# Mutational analysis of a minibinder against a Weeksellaceae response regulatory protein

The target was a response regulatory domain-containing protein from Weeksellaceae, and the sequence used may represent only one domain of it. Its binding site spanned helices, a short strand and neighbouring loops, with exposed hydrophobic side chains set among charged ones.

Target sequence: MFKKILVAEDYESSNISVEKALEDLKIEESKYVYYCDDALQRVQIGIHEKQPFELLITDLSFDEDHREQNLKSGSELIEAVKKIQPDIKIIVFSIEKKPNIIDDLFRKYEINGYVSKGREDTKELKKAIKAVYNDEKHISLNLKKSIKDKNSYEFTTYDITLVDLLCQGMRQKQISSYLQENDIRPSGLSSVEKRLNGLKESLNVNTTEQVVAIFKDMGLI

Starting minibinder, 94 residues: MSKEEFEEYFELLKLLLRYAKEGYTIPAEAIDGLVSDLAEYAKDNKPYMVITIKEGDKLTVLVKNENGEGIYAKMVEKDGKYVIEELKEVKIPN

In silico complex, binder last:
Amino acid sequence: MFKKILVAEDYESSNISVEKALEDLKIEESKYVYYCDDALQRVQIGIHEKQPFELLITDLSFDEDHREQNLKSGSELIEAVKKIQPDIKIIVFSIEKKPNIIDDLFRKYEINGYVSKGREDTKELKKAIKAVYNDEKHISLNLKKSIKDKNSYEFTTYDITLVDLLCQGMRQKQISSYLQENDIRPSGLSSVEKRLNGLKESLNVNTTEQVVAIFKDMGLI
Amino acid sequence: MSKEEFEEYFELLKLLLRYAKEGYTIPAEAIDGLVSDLAEYAKDNKPYMVITIKEGDKLTVLVKNENGEGIYAKMVEKDGKYVIEELKEVKIPN
């Protein structure tokens, strides 16, 4: 596990998620700074003392407040830090969600991990720190705003079986008999009809022939 | 979700799937969440389409926007991450 970690967070947007993640991982030494210039200075001190930081966790946006800063963003900090310590690992921890910005962080700035701020971000930070320690590249996004909004639509092996039997030309009553003979449940005619209607509804189609066509186009049957 | 949010989430999904194919560690929940949100929009908004096929640890996904631009992916969940078996951009007529 990393032994010495530097954290650069904007003071007004900082939260306890990083501190809690590092505490849970039992990190031996951590330093917290709130300005990019201070983060660079800490990296320089670590190098001079021959006790360099192994990981930088940084936000992208920093307020200048009442201090004039030479480095005005996390991206500028990352460039400056990598210039003096090319082997440092970098995790960005930010509210940013735009695909082009995240892509640039990995392609241009060569970061090792990205974690979005949000629900469960302490858990996601711990995963990212473990992955980056193992020389993996890691991207974690938490885009959910609601606790219940799992999409209800998944096709099961049962669904594929039903649609395959339709594709073979079986009528629904014959399908019900086939399921009973092979101990596949649910097998009743009403259950088969209900599930096929559910598939039509889920795919926004009006006929079982359209369900079959979609399954064929996807290569499922 | 709005049409603009769908397109942004679709671009995020494509980004994550490409990075996963390149060997990046992507938590399965990140992909599942994007697919779930996209599917919720597509449910009531033709000609948008999201199809998921889950078979144990295997997930197959097809996503298409209103212009017929789509992505198709097959993946296997291992240790809370998806390993990409197949990924292709597709053009799907409305």

All complexes of target and binder were modelled, so both the structures and the binding outcomes are predictions rather than measurements. Each variant was compared with its parent, the best design up to that point. Mutations were made only in the binder, and every residue numbered above 94 belongs to the target.

## Glu55Lys

Glu55Lys, in the binder's first strand, left predicted affinity about the same. The glutamate had only grazed target Ile160, and the lysine formed no lasting contact. The position was probably too peripheral for a charge reversal to matter, and the mutation was not kept.

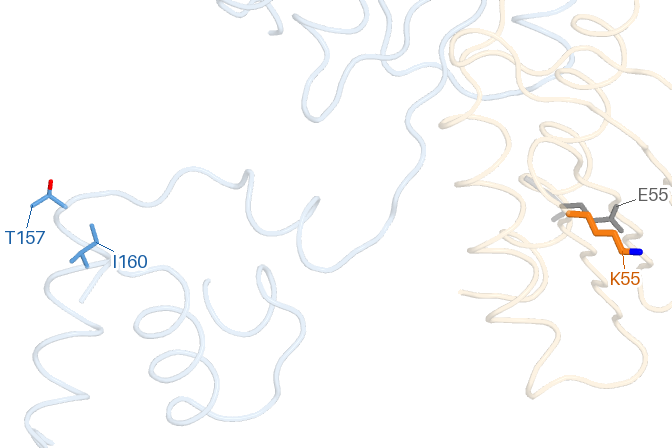
Glu55Lys near target Thr157 and Ile160, with the old side chain in gray, the new one in orange and target residues in blue. Dashes in these pictures mark polar contacts in a single prediction; the text counts only contacts that most of the models share.

## Tyr9Ile and Ile51Asp

With Tyr9Ile in the first helix and Ile51Asp in the first strand, the modelled interaction was about as strong as before. Tyr9 had rested against target Leu143, and Ile51 against target Phe155, Leu203 and Met218. Neither replacement held a contact, and the binder shifted on the target. Aspartate is a poor match for a hydrophobic patch, so the contacts did not explain the lack of a penalty. The parent was retained.

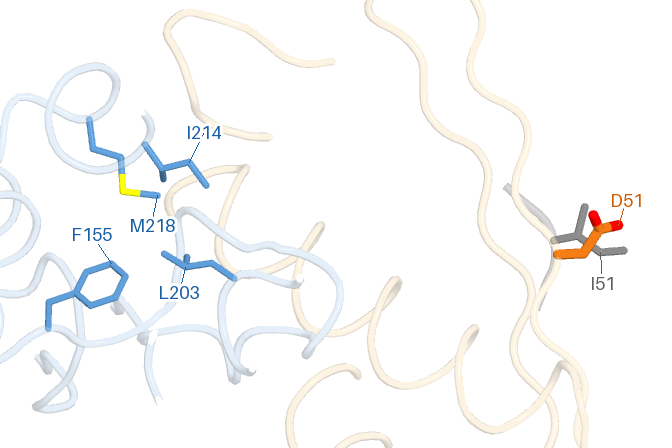
Ile51Asp with target Phe155, Leu203, Ile214 and Met218.

## Ile51Phe

Ile51Phe made no appreciable difference to predicted binding. The ring kept the isoleucine's partners, target Phe155, Leu203 and Met218, and also reached Tyr153. Nearby, the backbone of binder Tyr48 gained a hydrogen bond to target Asn204, and binder Met49 met Leu203. The patch thus accommodated a larger side chain without rewarding it, and Ile51 stayed.

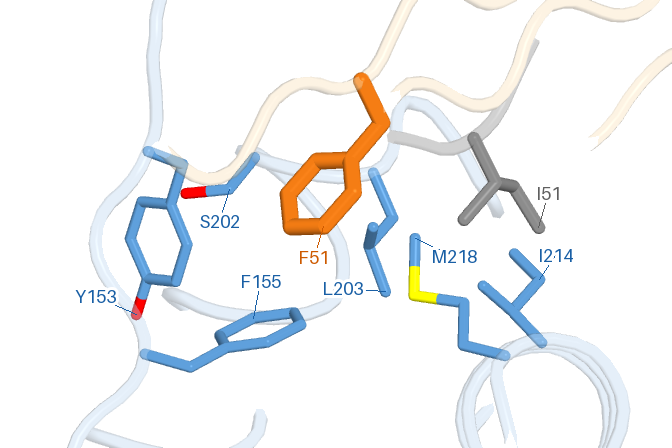
Ile51Phe among target Tyr153, Phe155, Leu203 and Met218.

## Ala42Glu

The Ala42Glu variant, altered in the second helix, was expected to bind about as well as the parent. Ala42 had formed a hydrogen bond from its backbone to target Asn204, whereas Glu42 only brushed that residue. Elsewhere, binder Glu8 came against target Pro99. These changes were apparently minor or offsetting, and the variant was set aside.

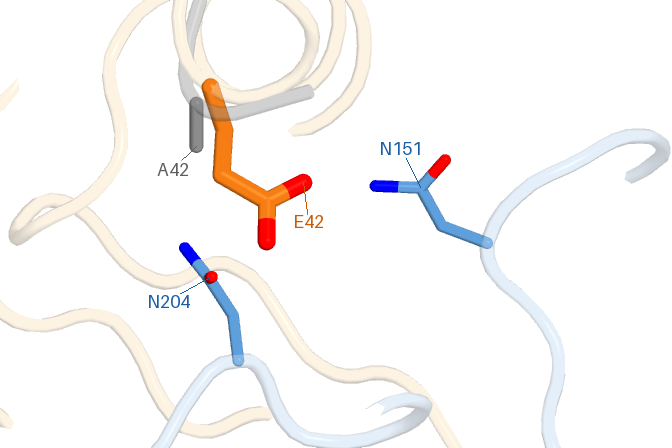
Ala42Glu near target Asn151 and Asn204, with the old binder superimposed on the new pose.

## Leu12Lys and Tyr19Leu

Combining Leu12Lys and Tyr19Leu in the first helix decreased predicted affinity sharply. In the parent, Leu12 lay against target Pro99 and Leu141. Tyr19 hydrogen-bonded to target Asp103 and Arg107 while resting on Phe106, Arg107 and Ile139. The variant could not be placed reliably, so its contacts were unknown. Burying a lysine charge against nonpolar residues was a plausible cause, although its effect could not be separated from the loss of the tyrosine. Both mutations were discarded.

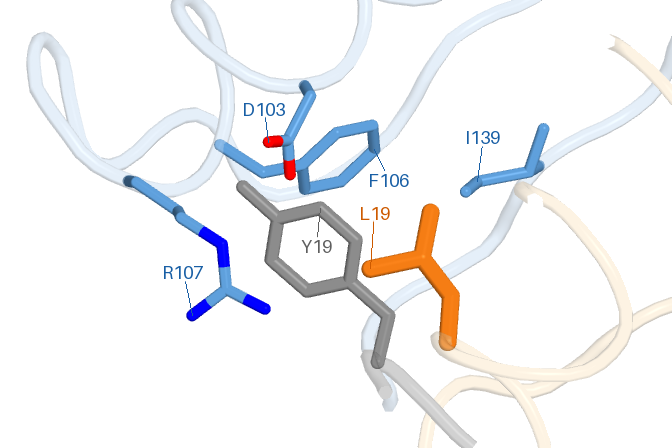
Tyr19Leu with target Asp103, Phe106, Arg107 and Ile139.

## Leu16Phe and Tyr24Arg

Leu16Phe in the first helix, together with Tyr24Arg in the following loop, made the design far less likely to bind, by the model. Leu16 had covered Ile139 and Leu141 on the target strand, and Tyr24 had lain against target Phe106, Lys137 and Ile139. No dependable binding geometry emerged for the variant. Phenylalanine may have crowded the strand, or arginine may have been a poor substitute for an aromatic ring on this largely nonpolar surface. Neither was carried forward.

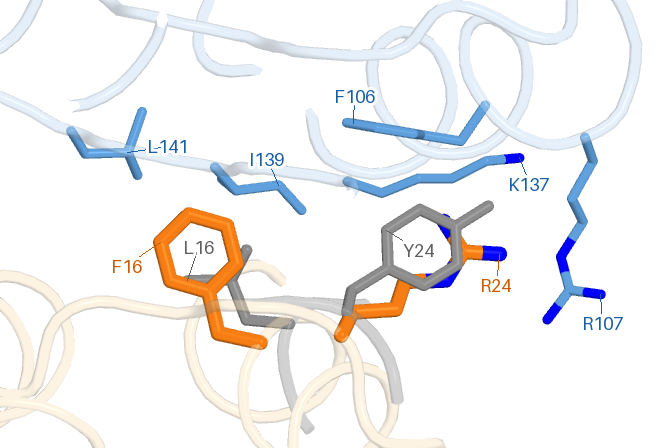
Tyr24Arg and Leu16Phe with target Phe106, Lys137, Ile139 and Leu141.

## Asp44Asn and Ile53Leu

Predicted affinity held steady with Asp44Asn in the second helix and Ile53Leu in the first strand. Position 44 had no persistent target partner in either form. Leu53 kept the isoleucine's contact with target Leu220 but lost Phe155, while binder Tyr48 and Met49 gained contacts with target Asn204 and Leu203, respectively. The exact shape at position 53 seemed to matter little, and the parent was unchanged.

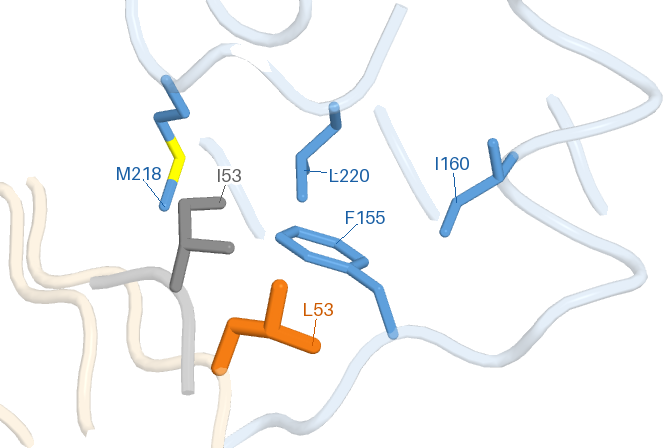
Ile53Leu beside target Phe155, Ile160, Met218 and Leu220.

## Leu12Tyr and Ile53Met

The modelled interaction became weaker with Leu12Tyr and Ile53Met. Tyr12 retained target Pro99 and Leu141, added Lys97, Lys98 and Leu143, and hydrogen-bonded to the Lys97 backbone. Met53 kept target Leu220 and exchanged Phe155 for Ile160, and the backbone of binder Thr25 gained a hydrogen bond to target His138. The added contacts did not account for the decline. Since position 53 had already tolerated a substitution, the bulk or polarity of Tyr12 was the likelier cause, though it was not isolated. The pair was dropped.

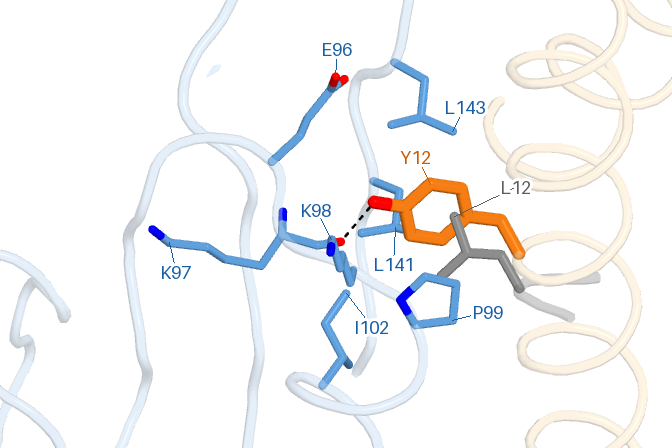
Leu12Tyr with target Lys97, Lys98, Pro99, Leu141 and Leu143.

## Thr52Arg and Ile53Asn

The adjacent strand mutations Thr52Arg and Ile53Asn were predicted to leave binding much as it was. A hydrogen bond from Thr52 to the backbone of target Tyr153 gave way to one between the backbones of Arg52 and target Phe155. Asn53 lost target Leu220 and only skimmed Phe155. As at position 51, removing a hydrophobic side chain had no evident net cost, suggesting that this strand contributed little. The parent was kept.

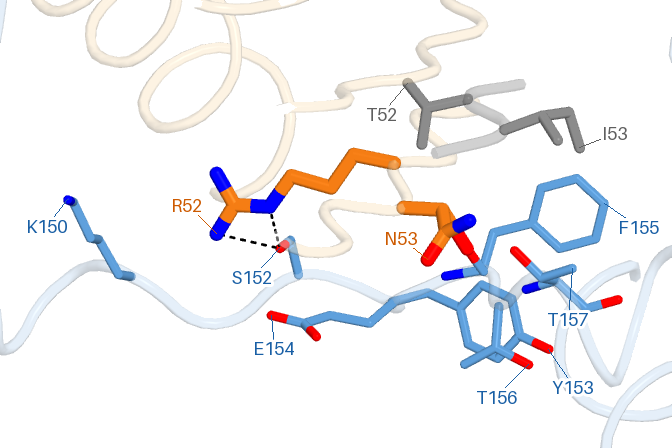
Thr52Arg and Ile53Asn alongside target Tyr153, Glu154 and Phe155.

## Ala30Ser

Ala30Ser, in the second helix, increased predicted affinity. Alanine had scarcely reached target Leu141, whereas serine sat against it and hydrogen-bonded to its backbone. The small hydroxyl group probably helped by satisfying an exposed backbone group on the target strand. Elsewhere, the backbone of binder Thr25 gained a hydrogen bond to target His138, and target Pro99 gained a contact with binder Glu8 while losing one with Leu15. This variant became the parent.

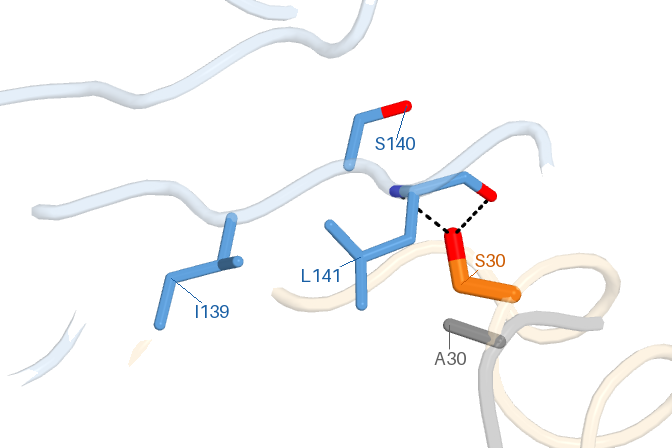
Ala30Ser next to target Ile139, Ser140 and Leu141.

## Glu22Met and Leu62Phe

Glu22Met in the first helix and Leu62Phe in the second strand gave a binder of similar expected strength. Met22 lost the glutamate's salt bridge to target Arg107, and binder Tyr19 also lost its hold on that arginine. Phe62 touched target Met218, as the leucine had. The Arg107 interactions appeared dispensable, perhaps because water competes well for such polar groups. Neither mutation was adopted.

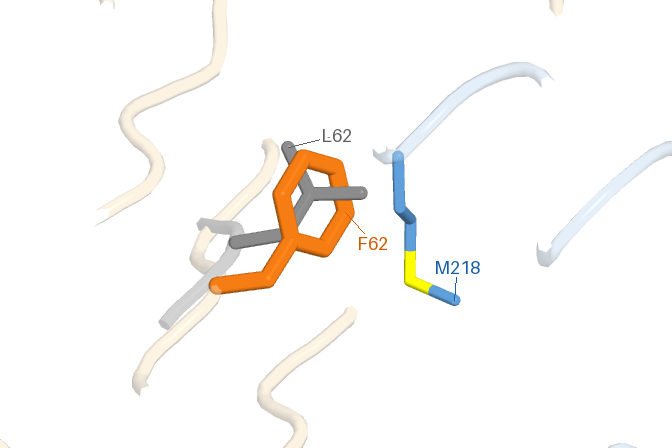
Leu62Phe beside target Met218.

## Ser30Thr

Ser30Thr neither strengthened nor weakened the modelled interaction appreciably. Threonine preserved both the contact with target Leu141 and the hydrogen bond to its backbone, consistent with the hydroxyl being the useful feature. Binder Leu15 regained target Pro99, while Thr25 lost its backbone bond to target His138. The extra methyl group offered no clear advantage, so Ser30 remained.

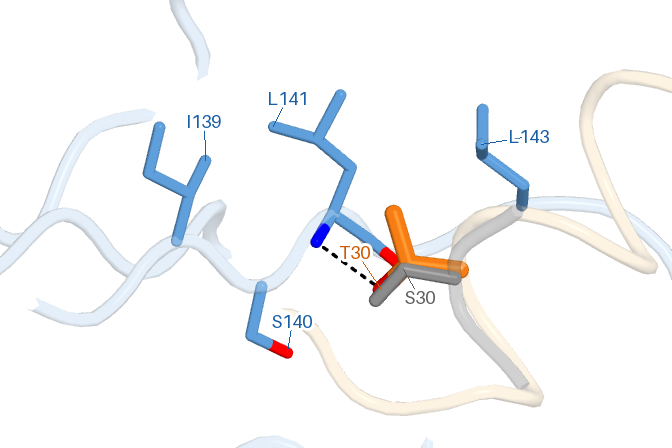
Ser30Thr with target Ile139, Ser140, Leu141 and Leu143.

## Glu40Asp and Tyr72Leu

Glu40Asp in the second helix and Tyr72Leu in the third strand were together predicted to boost binding. Neither acid at position 40 engaged the target consistently. Tyr72 had leaned on target Met218 and hydrogen-bonded to its backbone. Leu72 kept the nonpolar contact, and binder Lys74 took over the hydrogen bonding. The smaller leucine may have made room for the lysine, but an indirect effect of Asp40 could not be excluded. Both mutations joined Ser30 in the new parent.

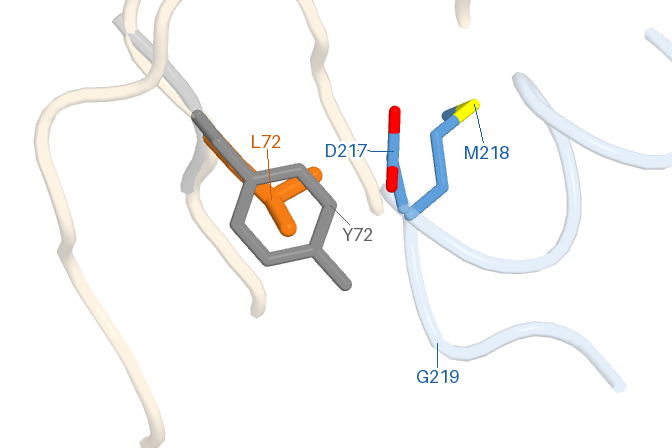
Tyr72Leu with target Asp217, Met218 and Gly219.

## Leu12Phe and Tyr19Trp

The variant carrying Leu12Phe and Tyr19Trp was expected to be a much weaker binder. Phe12 added target Lys98 and Ile102 to the leucine's partners, Lys97, Pro99 and Leu141. Trp19 touched target Ile102, Asp103 and Ile139 and still hydrogen-bonded to Asp103, but lost Phe106 and Arg107. Along the same helix, binder Glu11 parted from target Pro99, and Leu15 from Ile102.

The larger rings may have kept the helix from seating properly. Every replacement of Leu12 had now accompanied weaker predicted binding, although always alongside another mutation. The parent was retained.

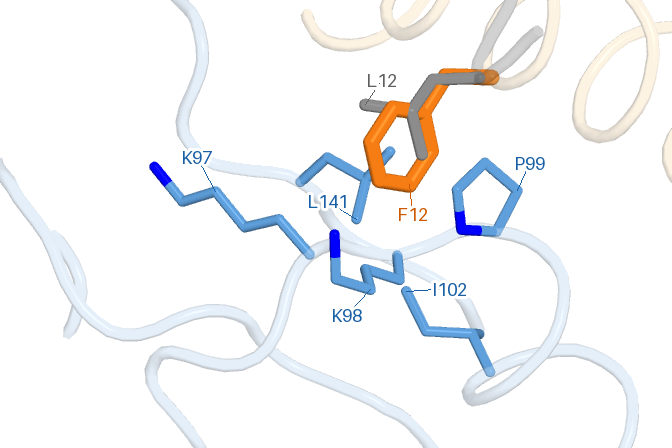
Leu12Phe among target Lys97, Lys98, Pro99, Ile102 and Leu141.

## Thr25Asn and Asp37Gln

With Thr25Asn in the loop after the first helix and Asp37Gln in the second helix, the modelled interaction grew stronger. Asn25 preserved the hydrogen bonds from its backbone to target Lys137, His138 and Ile139. It also settled against Ala131 and His138 and formed a side-chain hydrogen bond to the histidine, while binder Ile26 came against Ile139.

Asp37 had rested on target Lys145, whereas the longer, neutral Gln37 hydrogen-bonded to the backbone of Lys144. Either amide, or both, could have supplied the gain by anchoring the binder around the target strand. Both were carried forward.

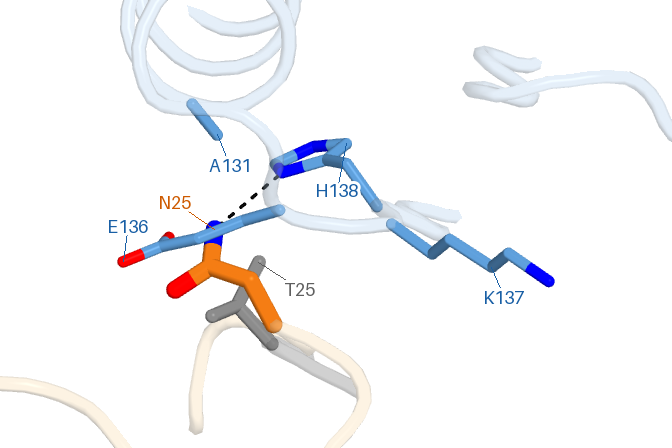
Thr25Asn with target Ala131, Glu136, Lys137 and His138.

## Tyr19Ser and Asn25Asp

Tyr19Ser with Asn25Asp left the design about equally likely to bind, by the model. Ser19 gave up the tyrosine's interactions with target Asp103, Phe106 and Arg107 and made only glancing contact with Ile139. Asp25 kept the asparagine's contacts but brought its negative charge close to target Glu136. Binder Ser36 gained a hydrogen bond to the backbone of target Ser146, and binder Leu15 lost target Pro99.

Unless other changes compensated, Tyr19 mattered less than its contacts implied. This pointed further toward position 12 in the earlier variants that altered both, although leucine or tryptophan at 19 could have carried penalties of their own. The variant was not kept.

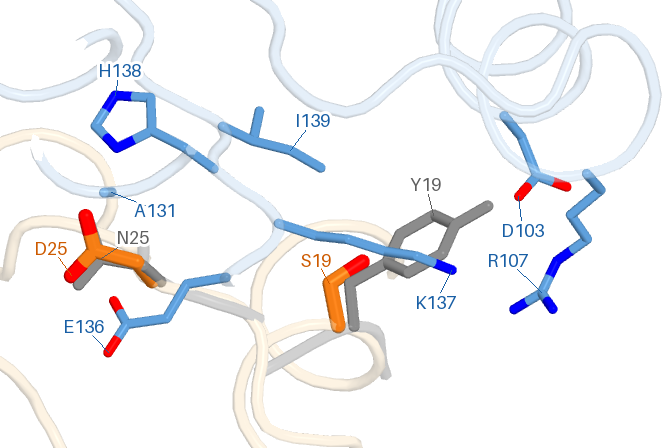
Asn25Asp and Tyr19Ser with target Asp103, Arg107, Glu136, His138 and Ile139.

## Leu16Tyr and Gly33Leu

Leu16Tyr in the first helix and Gly33Leu in the second were predicted to diminish binding greatly. Leu16 had fitted against target Ile139 and Leu141, and Gly33 had lain just within reach of target Leu143 and Lys145. The variant's position on the target was too uncertain to assign contacts. Both mutations added bulk near the target, so crowding at either site was plausible. The result resembled that of the other aromatic replacement of Leu16, which had also been paired with a second mutation. The parent stood.

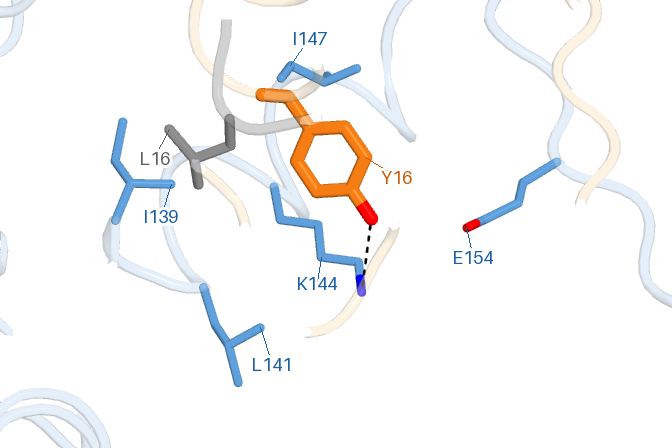
Leu16Tyr with target Ile139, Leu141 and Lys144.

## Final design

The best design carried Ala30Ser, Glu40Asp, Tyr72Leu, Thr25Asn and Asp37Gln. It was expected to be a much stronger binder than the starting design, and its interface was modelled with confidence.

Final sequence: MSKEEFEEYFELLKLLLRYAKEGYNIPAESIDGLVSQLADYAKDNKPYMVITIKEGDKLTVLVKNENGEGILAKMVEKDGKYVIEELKEVKIPN

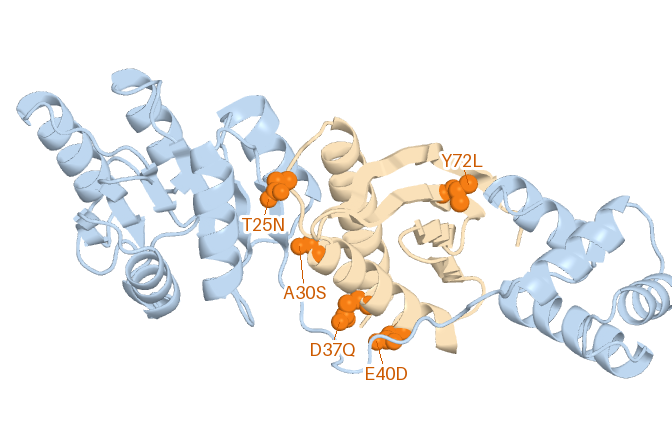
The whole final complex, with the target in pale blue, the binder in pale orange and side chains that differ from the start as orange spheres.

## What the target wants from a binder

The predictions favor a close fit around the target strand from His138 to Leu141. Leucines at binder positions 12 and 16 covered the nonpolar surface formed by target Pro99, Ile139 and Leu141, with Tyr24 alongside on Phe106 and Ile139. Around this core, the models favor hydrogen bonds, especially to the target backbone. The clearest case was a small hydroxyl side chain, serine or threonine, at position 30. Asn25 with Gln37 was favored as a pair, as was Asp40 with Leu72, the latter lying against target Met218.

The predictions argue against lysine or aromatic residues at position 12 and aromatic residues at 16, and they suggest caution with Arg24, Leu33, and leucine or tryptophan at 19. All of that evidence came from double mutations. The tested changes at binder positions 51 to 55 made little difference, as did losing the bonds to target Arg107. Overall, the models favor keeping the aliphatic core and adding well-placed hydrogen bonds at its edges over enlarging side chains to gain more contacts.